# Side chains at the interface of a nanobody and a STAS/SEC14 protein

The target is a STAS/SEC14 domain-containing protein from Alphaproteobacteria: MSVELEFDEAAGFYVVRYLGEVDTDVIAQIIKGMRESEHYKTMLGAVWDFRSADLSSMTLSGMQSVWSSQSIQPSRTDLRVASVFSRVPDGLILHLWQSAAPSSVGMERRYFTDMGAARRWVAGSD

The starting nanobody is: QVQLVESGGGLVQVGGSLRLSCVVSGSIENIYLLGWYRQAPGKRREMVADILGGVAKNYAGSVKGRFTISRDNAKKTSYLQMNNVKPEDTGVYYCRLANGNDYWGQGTQVTVSS

Modelled complex:
């Protein structure tokens, strides 16, 4: 597994490219790191590119861990977080990602199959 | 008591290389962000490179391809390898560590001369 990270200075958001087998503990730690970054206070959100990720190992408990890490200190309700897949994820994963988030998280999340659409949406163009 | 100590700063000629080290003393867990920052005279402190979640490396555009951030967990040390340095890289370099608390080193001077 590898993760490529960039903060797009012009666009104002993180782009995270996740390659290979997904480790939800790593995802949670990156999210916590973003909250500590110099960009957090002013950023518009993040685009998570899972098009080269292997999602087959994701579990209910792993997804719950990601949501727990986001709900500990929800300080920005105006953030937009996009997830981009090569195709629509299997129904269990999509259901958990969309509907299991606690209301206290407060940020808006959306799924895409197109990076351009995801970037425009996080930037507030939609 | 957590302390971060930078070393390896000094004079370096344009196009040269320098390696900065940051040693963490004390007990620290759950590091979410490990980074290097710099401040030139009369400018705001800026991020140079960081590692999020222990794996996700990010670089400022001005240093991408020239600088490399790394860490050695066994030695509790982070490194900034600076290659092909430019006059614009002159400044005080700080290491930072965040785990819910925010820790900064006292800085090490890097001066790039022509």
């Amino acid at each position: 597994m590898s993760v490529e990270l960039e903060f797009d200075e012009a666009a104002g958001f993180y782009v995270v490219r996740y390659l290979g087998e997904v480790d939800t503990d790593v995802i949670a730690q990156i999210i916590k790191g973003m909250r500590e970054s110099e960009h957090y206070k002013t950023m518009l959100g993040a685009v998570w590119d899972f098009r080269s990720a292997d999602l087959s190992s994701m579990t209910l408990s792993g997804m719950q861990s990601v949501w727990s890490s986001q709900s500990i200190q929800p300080s920005r309700t105006d953030l937009r977080v996009a997830s981009v897949f090569s195709r629509v994820p299997d129904g269990l994963i999509l259901h958990l990602w969309q509907s299991a988030a606690p209301s206290s998280v407060g940020m808006e999340r959306r799924y895409f199959t197109d990076m351009g659409a995801a970037r425009r949406w996080v930037a507030g163009s939609d | 008591q957590v302390q971060l100590v930078e070393s390896g700063g000094g004079l370096v000629q344009v196009g040269g290389s320098l390696r900065l080290s940051c040693v963490v003393s004390g007990s620290i867990e759950n590091i979410y962000l490990l980074g290097w920052y710099r401040q030139a005279p009369g400018k705001r402190r800026e991020m140079v490179a960081d590692i999020l979640g222990g794996v996700a490396k990010n670089y400022a555009g001005s240093v991408k391809g020239r600088f490399t951030i790394s860490r050695d967990n066994a030695k509790k040390t982070s490194y900034l390898q600076m290659n092909n340095v430019k006059p614009e890289d002159t400044g005080v370099y700080y290491c930072r560590l965040a785990n819910g608390n925010d820790y900064w080193g006292q800085g090490t001077q890097v001066t790039v001369s022509s």

The target site combines a helical stretch from Val26 to Glu36, a loop from Ser37 to His39, and strand residues including Val3, Leu5, Phe7 and Tyr14. Numbering runs sequentially along each chain, with no antibody scheme. Every structure and binding effect here is computed rather than measured.

## Gly100 to Lys

Q: The nanobody's Gly100, in CDR3, grazes target Glu36. Is Lys here predicted to be an improvement or a regression?

A: A large regression, with no reliable pose. Opposite charges may look inviting, but this spot probably needs glycine's small size or flexibility.

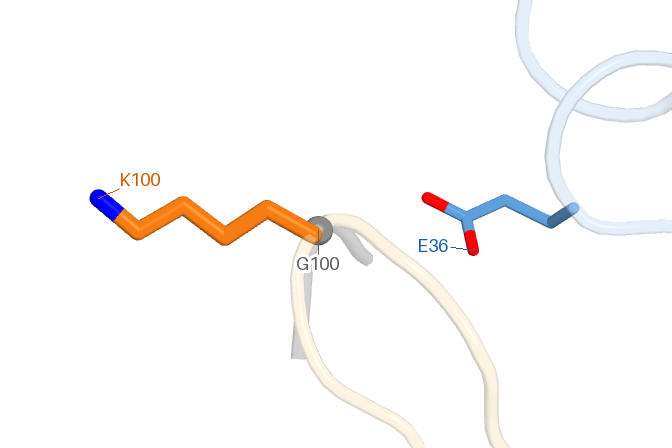
Gly100 to Lys, overlaid on the earlier pose near Glu36, with old side chains gray, new ones orange and target residues blue. Throughout, dashed lines are the polar contacts of just the one model drawn; the text counts only contacts that most of the models share.

## Leu52 to Met

Q: Leu52, in CDR2, packs against target Leu5, Tyr14, Gly33 and Met34. If it becomes Met, does predicted binding suffer?

A: No, it improves, and the replacement is kept. Met52 retains those partners and adds target Ile30, suggesting that an unbranched chain fits this hydrophobic patch better. Elsewhere, nanobody Leu33 gains target Gly33, and nanobody Arg96 forms a salt bridge with target Glu36.

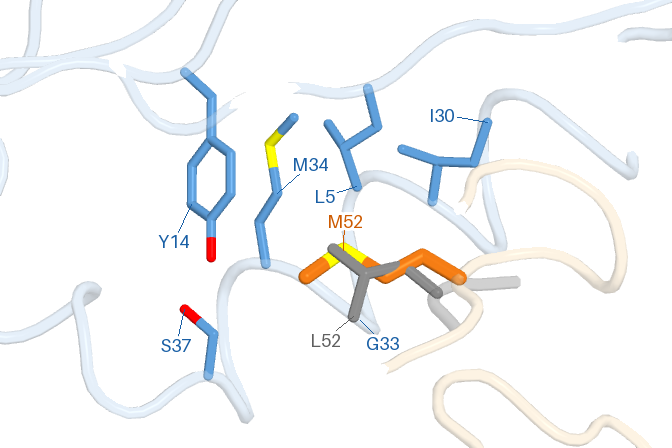
Leu52 to Met among target Leu5, Tyr14, Ile30, Gly33 and Met34.

## Leu33 to Lys and Arg96 to Met

Q: Leu33, in CDR1, rests on target Gly33, Glu36 and Ser37. Arg96, in CDR3, holds Glu36 by a salt bridge and a backbone hydrogen bond. How do Lys33 and Met96 affect the computed favourability of binding?

A: It drops sharply, leaving no convincing pose. Lys brings charge to a packing position, while Met cannot make arginine's polar bonds. Either could be responsible.

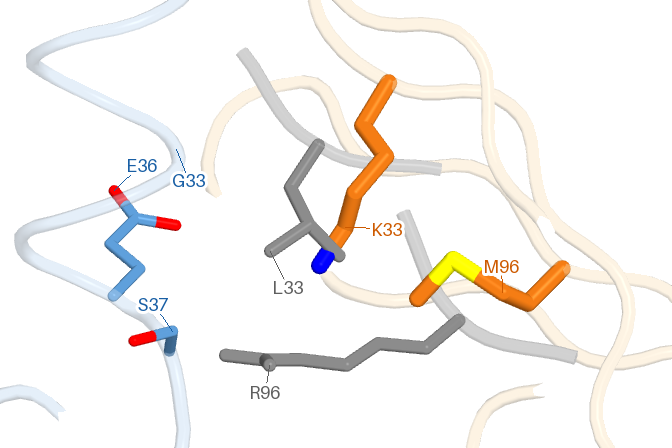
Leu33 to Lys and Arg96 to Met beside target Gly33, Glu36 and Ser37.

## Lys57 to Ile

Q: Lys57, in CDR2, only brushes target Val3 and Leu5. Does Ile improve predicted recognition of the target?

A: Yes, and it joins Met52 in the best design so far. Ile57 merely skims Leu5, so the contacts do not explain the gain.

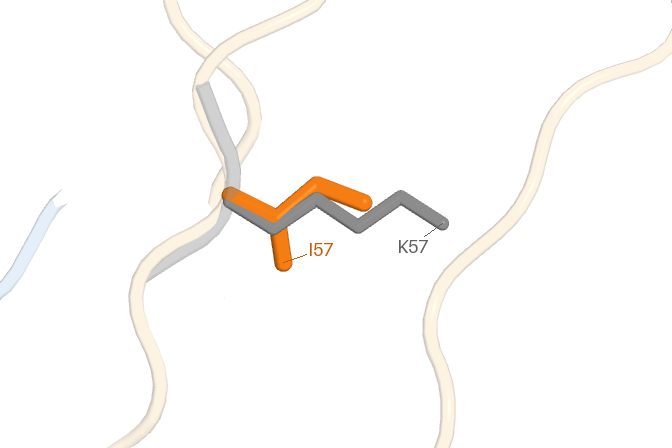
Lys57 to Ile, with no target residue close enough to be drawn.

## Leu33 to Asp and Gly53 to Ser

Q: Leu33 lies against target Gly33, Glu36 and Ser37, while Gly53, in CDR2, lightly meets target Val26, Gln29 and Ile30. Are Asp33 and Ser53 a predicted improvement or a regression?

A: A severe regression, without a dependable pose. Asp may repel Glu36, and Ser may crowd the helix, but this pair cannot separate the two effects.

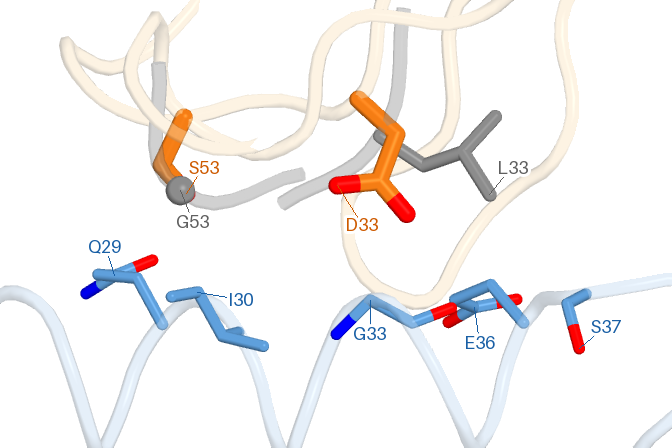
Leu33 to Asp and Gly53 to Ser, overlaid on the earlier pose near target Gln29, Ile30, Gly33, Glu36 and Ser37.

## Ala56 to Asp

Q: Ala56, in CDR2, nestles against target Val3, Leu5 and Ile30. Would modelled binding suffer with Asp?

A: Yes, badly, and the pose becomes uncertain. Burying a carboxylate among hydrocarbon side chains probably strips away its water with nothing in return.

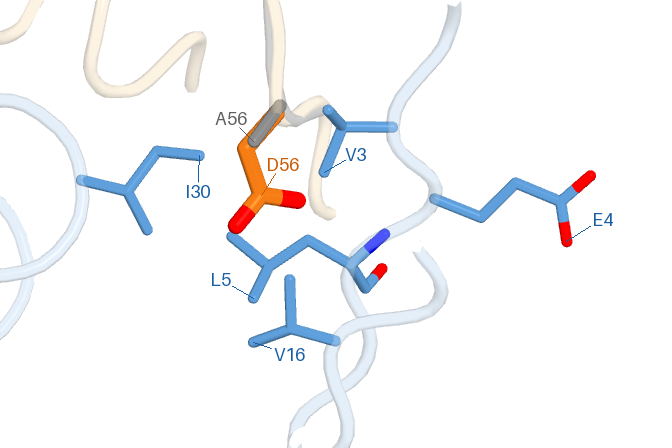
Ala56 to Asp, overlaid on the earlier pose near target Val3, Leu5 and Ile30.

## Asn58 to Arg

Q: Asn58, in CDR2, packs against target Leu5 and hydrogen-bonds to the backbone of target Phe7. What does Arg do to the predicted favourability of binding?

A: It falls steeply, and no trustworthy pose emerges. A long, charged side chain is probably hard to accommodate against this strand.

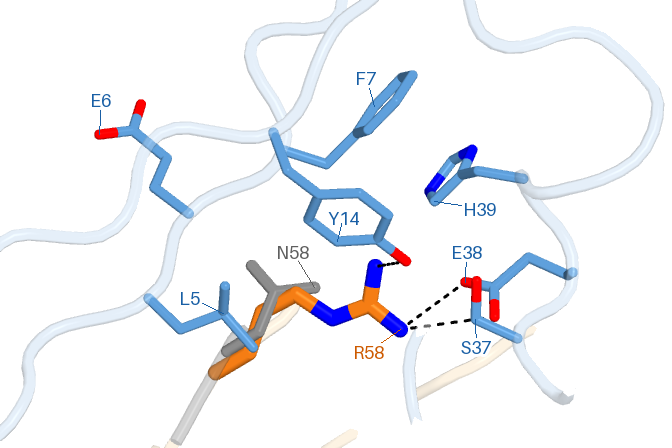
Asn58 to Arg near target Leu5, Glu6, Phe7 and Tyr14.

## Tyr32 to Ile and Ile57 to Lys

Q: Tyr32, in CDR1, leans on target Gln29 and Lys32, and Ile57 skims target Leu5. Do Ile32 and a return to Lys57 improve computed recognition?

A: No, recognition worsens. Ile32 keeps Lys32 but loses Gln29, Lys57 still skims Leu5, and nanobody Leu33 loses target Gly33. Thinner helix packing may contribute, but undoing the earlier gain at 57 could also account for the decline.

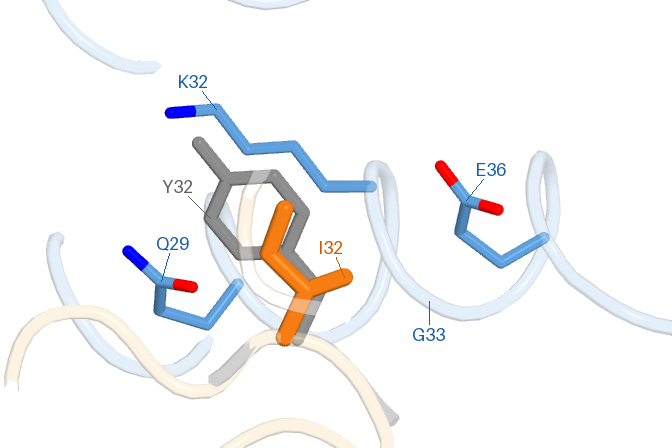
Tyr32 to Ile beside target Gln29, Lys32, Gly33 and Glu36.

## Leu33 to Asp and Gly53 to Arg

Q: Leu33 covers target Gly33, Glu36 and Ser37, and Gly53 grazes target Val26, Gln29 and Ile30. Do Asp33 and Arg53 make predicted binding better or worse?

A: Much worse, with no credible pose. Acid beside Glu36 and bulk against the helix are both plausible causes.

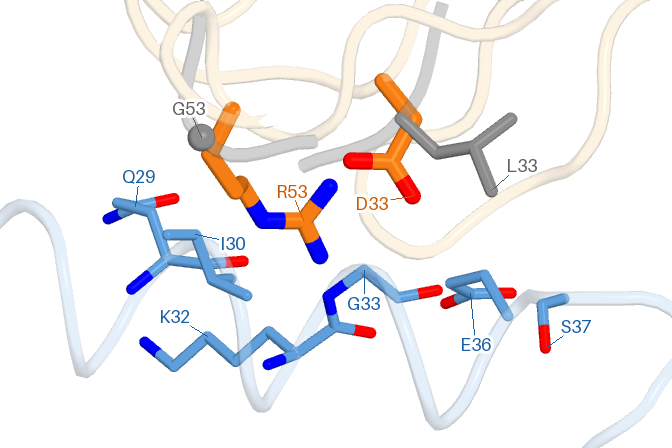
Leu33 to Asp and Gly53 to Arg, overlaid on the earlier pose near target Gln29, Ile30, Gly33, Glu36 and Ser37.

## Gly53 to Leu and Asn58 to Ile

Q: Gly53 sits lightly against the target helix, and Asn58 contacts target Leu5 and the Phe7 backbone. Is binding expected to suffer with Leu53 and Ile58?

A: Yes, greatly, and the pose is unresolved. Leu53 may collide with the helix, so the result says little about Ile58 alone.

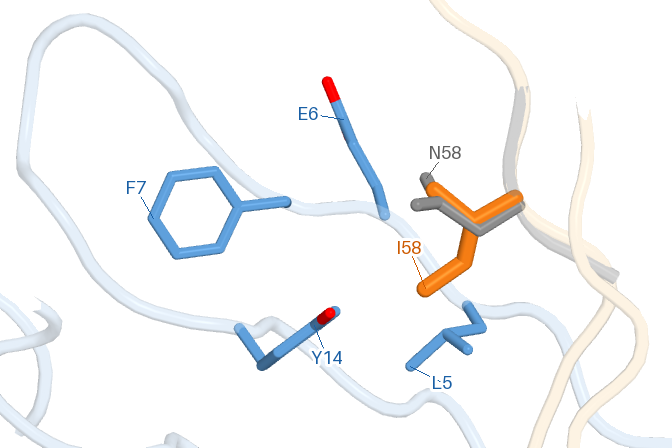
Asn58 to Ile, overlaid on the earlier pose near target Leu5, Glu6, Phe7 and Tyr14.

## Tyr32 to Gln

Q: Tyr32 packs against target Gln29 and Lys32. How does Gln affect the modelled favourability of binding?

A: It goes down. The nanobody's Gln32 keeps only target Lys32, and its polar amide probably covers the helix less well than a ring does.

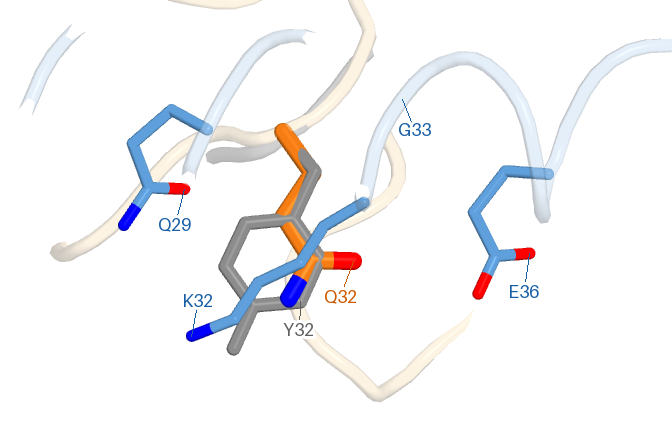
Tyr32 to Gln beside target Gln29, Lys32, Gly33 and Glu36.

## Gly53 to Ser

Q: Gly53 just reaches target Val26, Gln29 and Ile30. Does Ser, on its own, improve predicted recognition?

A: No, recognition is far poorer, with no reliable pose. Even a small side chain seems too much, whether through crowding or a backbone shape that needs glycine. This could also explain the losses in all three earlier pairs that replaced Gly53.

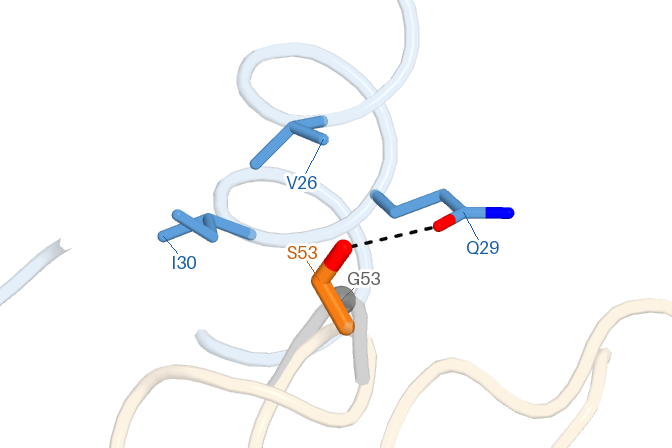
Gly53 to Ser facing target Val26, Gln29 and Ile30.

## Gly100 to Ser

Q: Gly100 brushes target Glu36. Is Ser a computed improvement or a regression?

A: A regression, though milder than with Lys. Ser100 makes no lasting target contact. Together, the two results suggest that this loop works best without a side chain here.

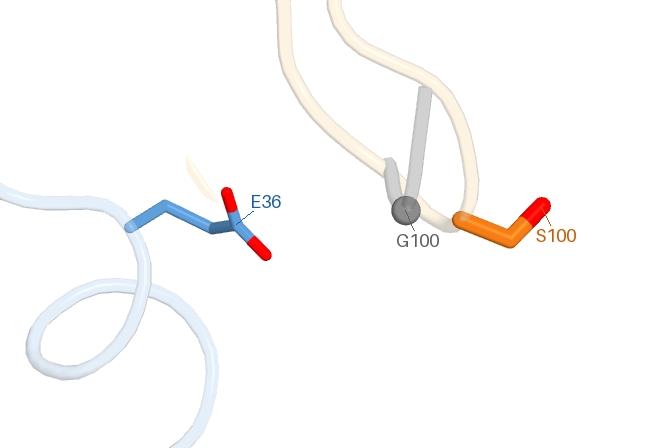
Gly100 to Ser near target Glu36.

## Leu33 to Ser

Q: Leu33 presses on target Gly33, Glu36 and Ser37. If it becomes Ser, does predicted binding suffer?

A: Yes, heavily, and no convincing pose remains. A glycine leaves a shallow hollow on the target helix, which leucine probably fills and a small polar residue cannot.

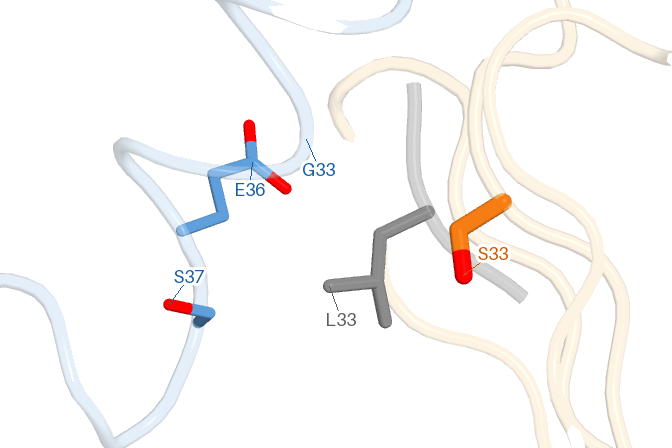
Leu33 to Ser beside target Gly33, Glu36 and Ser37.

## Met52 to Ile

Q: Met52 contacts target Leu5, Tyr14, Ile30, Gly33 and Met34. How does Ile change the expected favourability of binding?

A: It plunges, leaving the pose uncertain. Leu, Met and Ile are all hydrophobic, so shape is the likely issue: only Ile branches right beside the backbone.

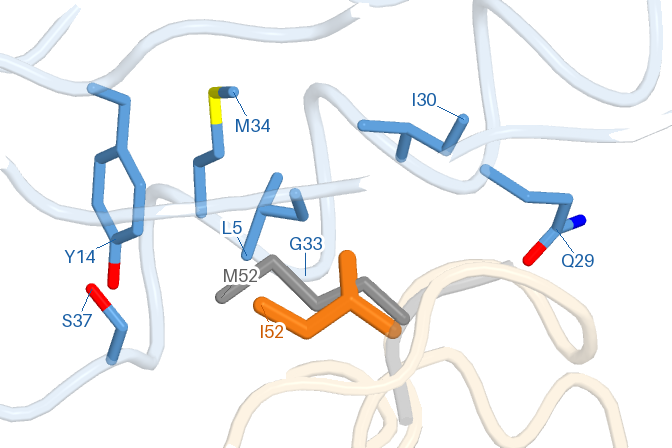
Met52 to Ile among target Leu5, Tyr14, Ile30, Gly33 and Met34.

## Tyr32 to Val and Asn58 to Leu

Q: Tyr32 rests on target Gln29 and Lys32, while Asn58 meets target Leu5 and bonds to the Phe7 backbone. Do Val32 and Leu58 improve modelled recognition?

A: Yes, and both are carried forward. Val32 packs against target Lys32 and Gly33. Leu58 gives up the hydrogen bond but lies along target Leu5, Glu6 and Phe7, while nanobody Met52 loses target Ile30. Broader strand packing and a compact fit at the helix may both help, but neither replacement is tested alone.

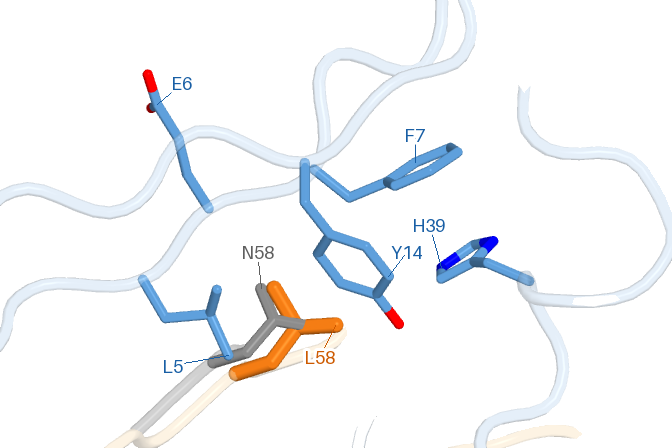
Asn58 to Leu along target Leu5, Glu6 and Phe7.

## Asp50 to Gln and Arg96 to Tyr

Q: Asp50, in CDR2, grazes target Ser37, and Arg96 hydrogen-bonds to the backbone of target Glu36. Are Gln50 and Tyr96 a predicted improvement or a regression?

A: A large regression. Gln50 only brushes target Tyr14 and Ser37, and Tyr96 skims Glu36 without the hydrogen bond. The nanobody's Asp102 now sits near Glu36, like charge against like, and its framework Met47 loses both packing and a backbone hydrogen bond with target Glu38. Arginine may have balanced these acids, though Gln50 could share the blame.

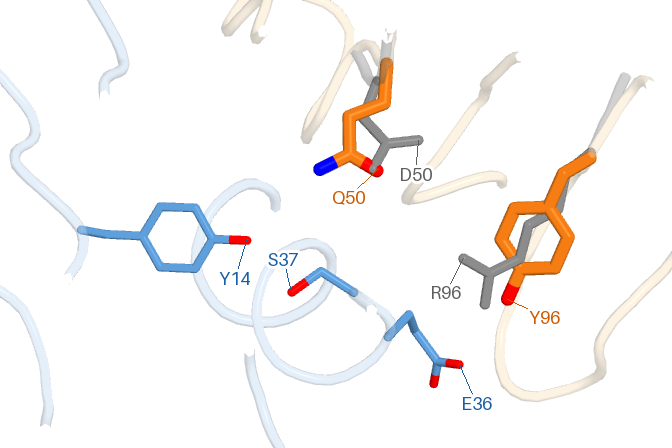
Asp50 to Gln and Arg96 to Tyr near target Tyr14, Glu36 and Ser37.

## Leu33 to Met

Q: Leu33 packs against target Gly33, Glu36 and Ser37. Would computed binding suffer with Met?

A: Yes, though less than with Ser. Met33 keeps Glu36 and Ser37 but loses target Gly33. Hydrophobicity seems to preserve part of the fit, while leucine's branched tip probably completes it.

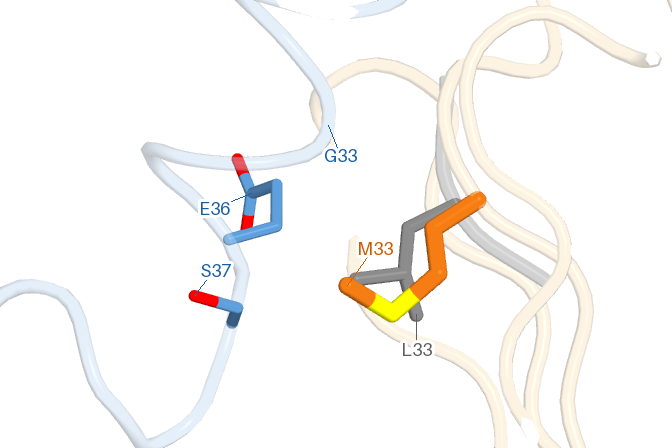
Leu33 to Met beside target Gly33, Glu36 and Ser37.

## What this target wants from a binder

The best design overall carries Tyr32 to Val, Leu52 to Met, Lys57 to Ile and Asn58 to Leu. It has a confidently modelled interface and is predicted to bind far better than the start.

Its sequence is: QVQLVESGGGLVQVGGSLRLSCVVSGSIENIVLLGWYRQAPGKRREMVADIMGGVAILYAGSVKGRFTISRDNAKKTSYLQMNNVKPEDTGVYYCRLANGNDYWGQGTQVTVSS

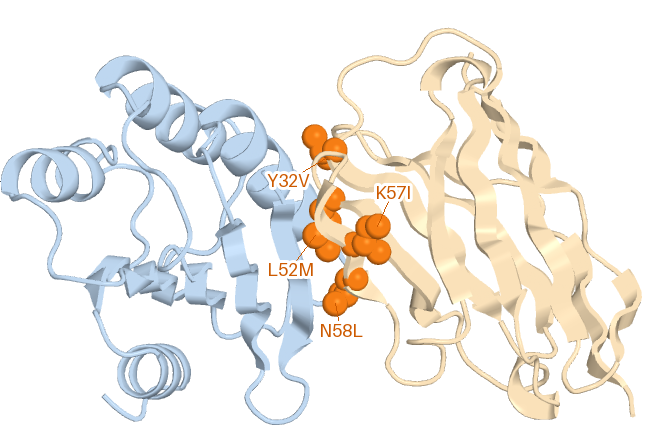
The whole final complex, with the target pale blue, the nanobody pale orange and side chains that differ from the start as orange spheres.

The predictions favour well-fitted hydrophobic side chains across the target's helix and strands. In CDR2, Met52 reaches target Leu5, Tyr14, Gly33 and Met34, Val55 meets Val3, and little Ala56 fits against Val3, Leu5 and Ile30. Leu58 follows the strand from Leu5 to Phe7, and Ile is preferred to Lys at 57 despite scant contact. In CDR1, Leu33 covers target Gly33, Glu36 and Ser37, with Val32 alongside, supported only in combination with Leu58.

At the acidic edge, the models favour keeping Arg96 bonded to the backbone of target Glu36, with Ala98 packed against that residue and Met47 holding target Glu38. The evidence for Arg96 comes only from paired replacements.

They also favour glycine at nanobody positions 53 and 100, where light contact does not mean spare room. The replacements to avoid are polar or charged residues at 33, Asp at 56, Arg at 58, and Ile at 52, where hydrophobicity appears to need the right shape as well.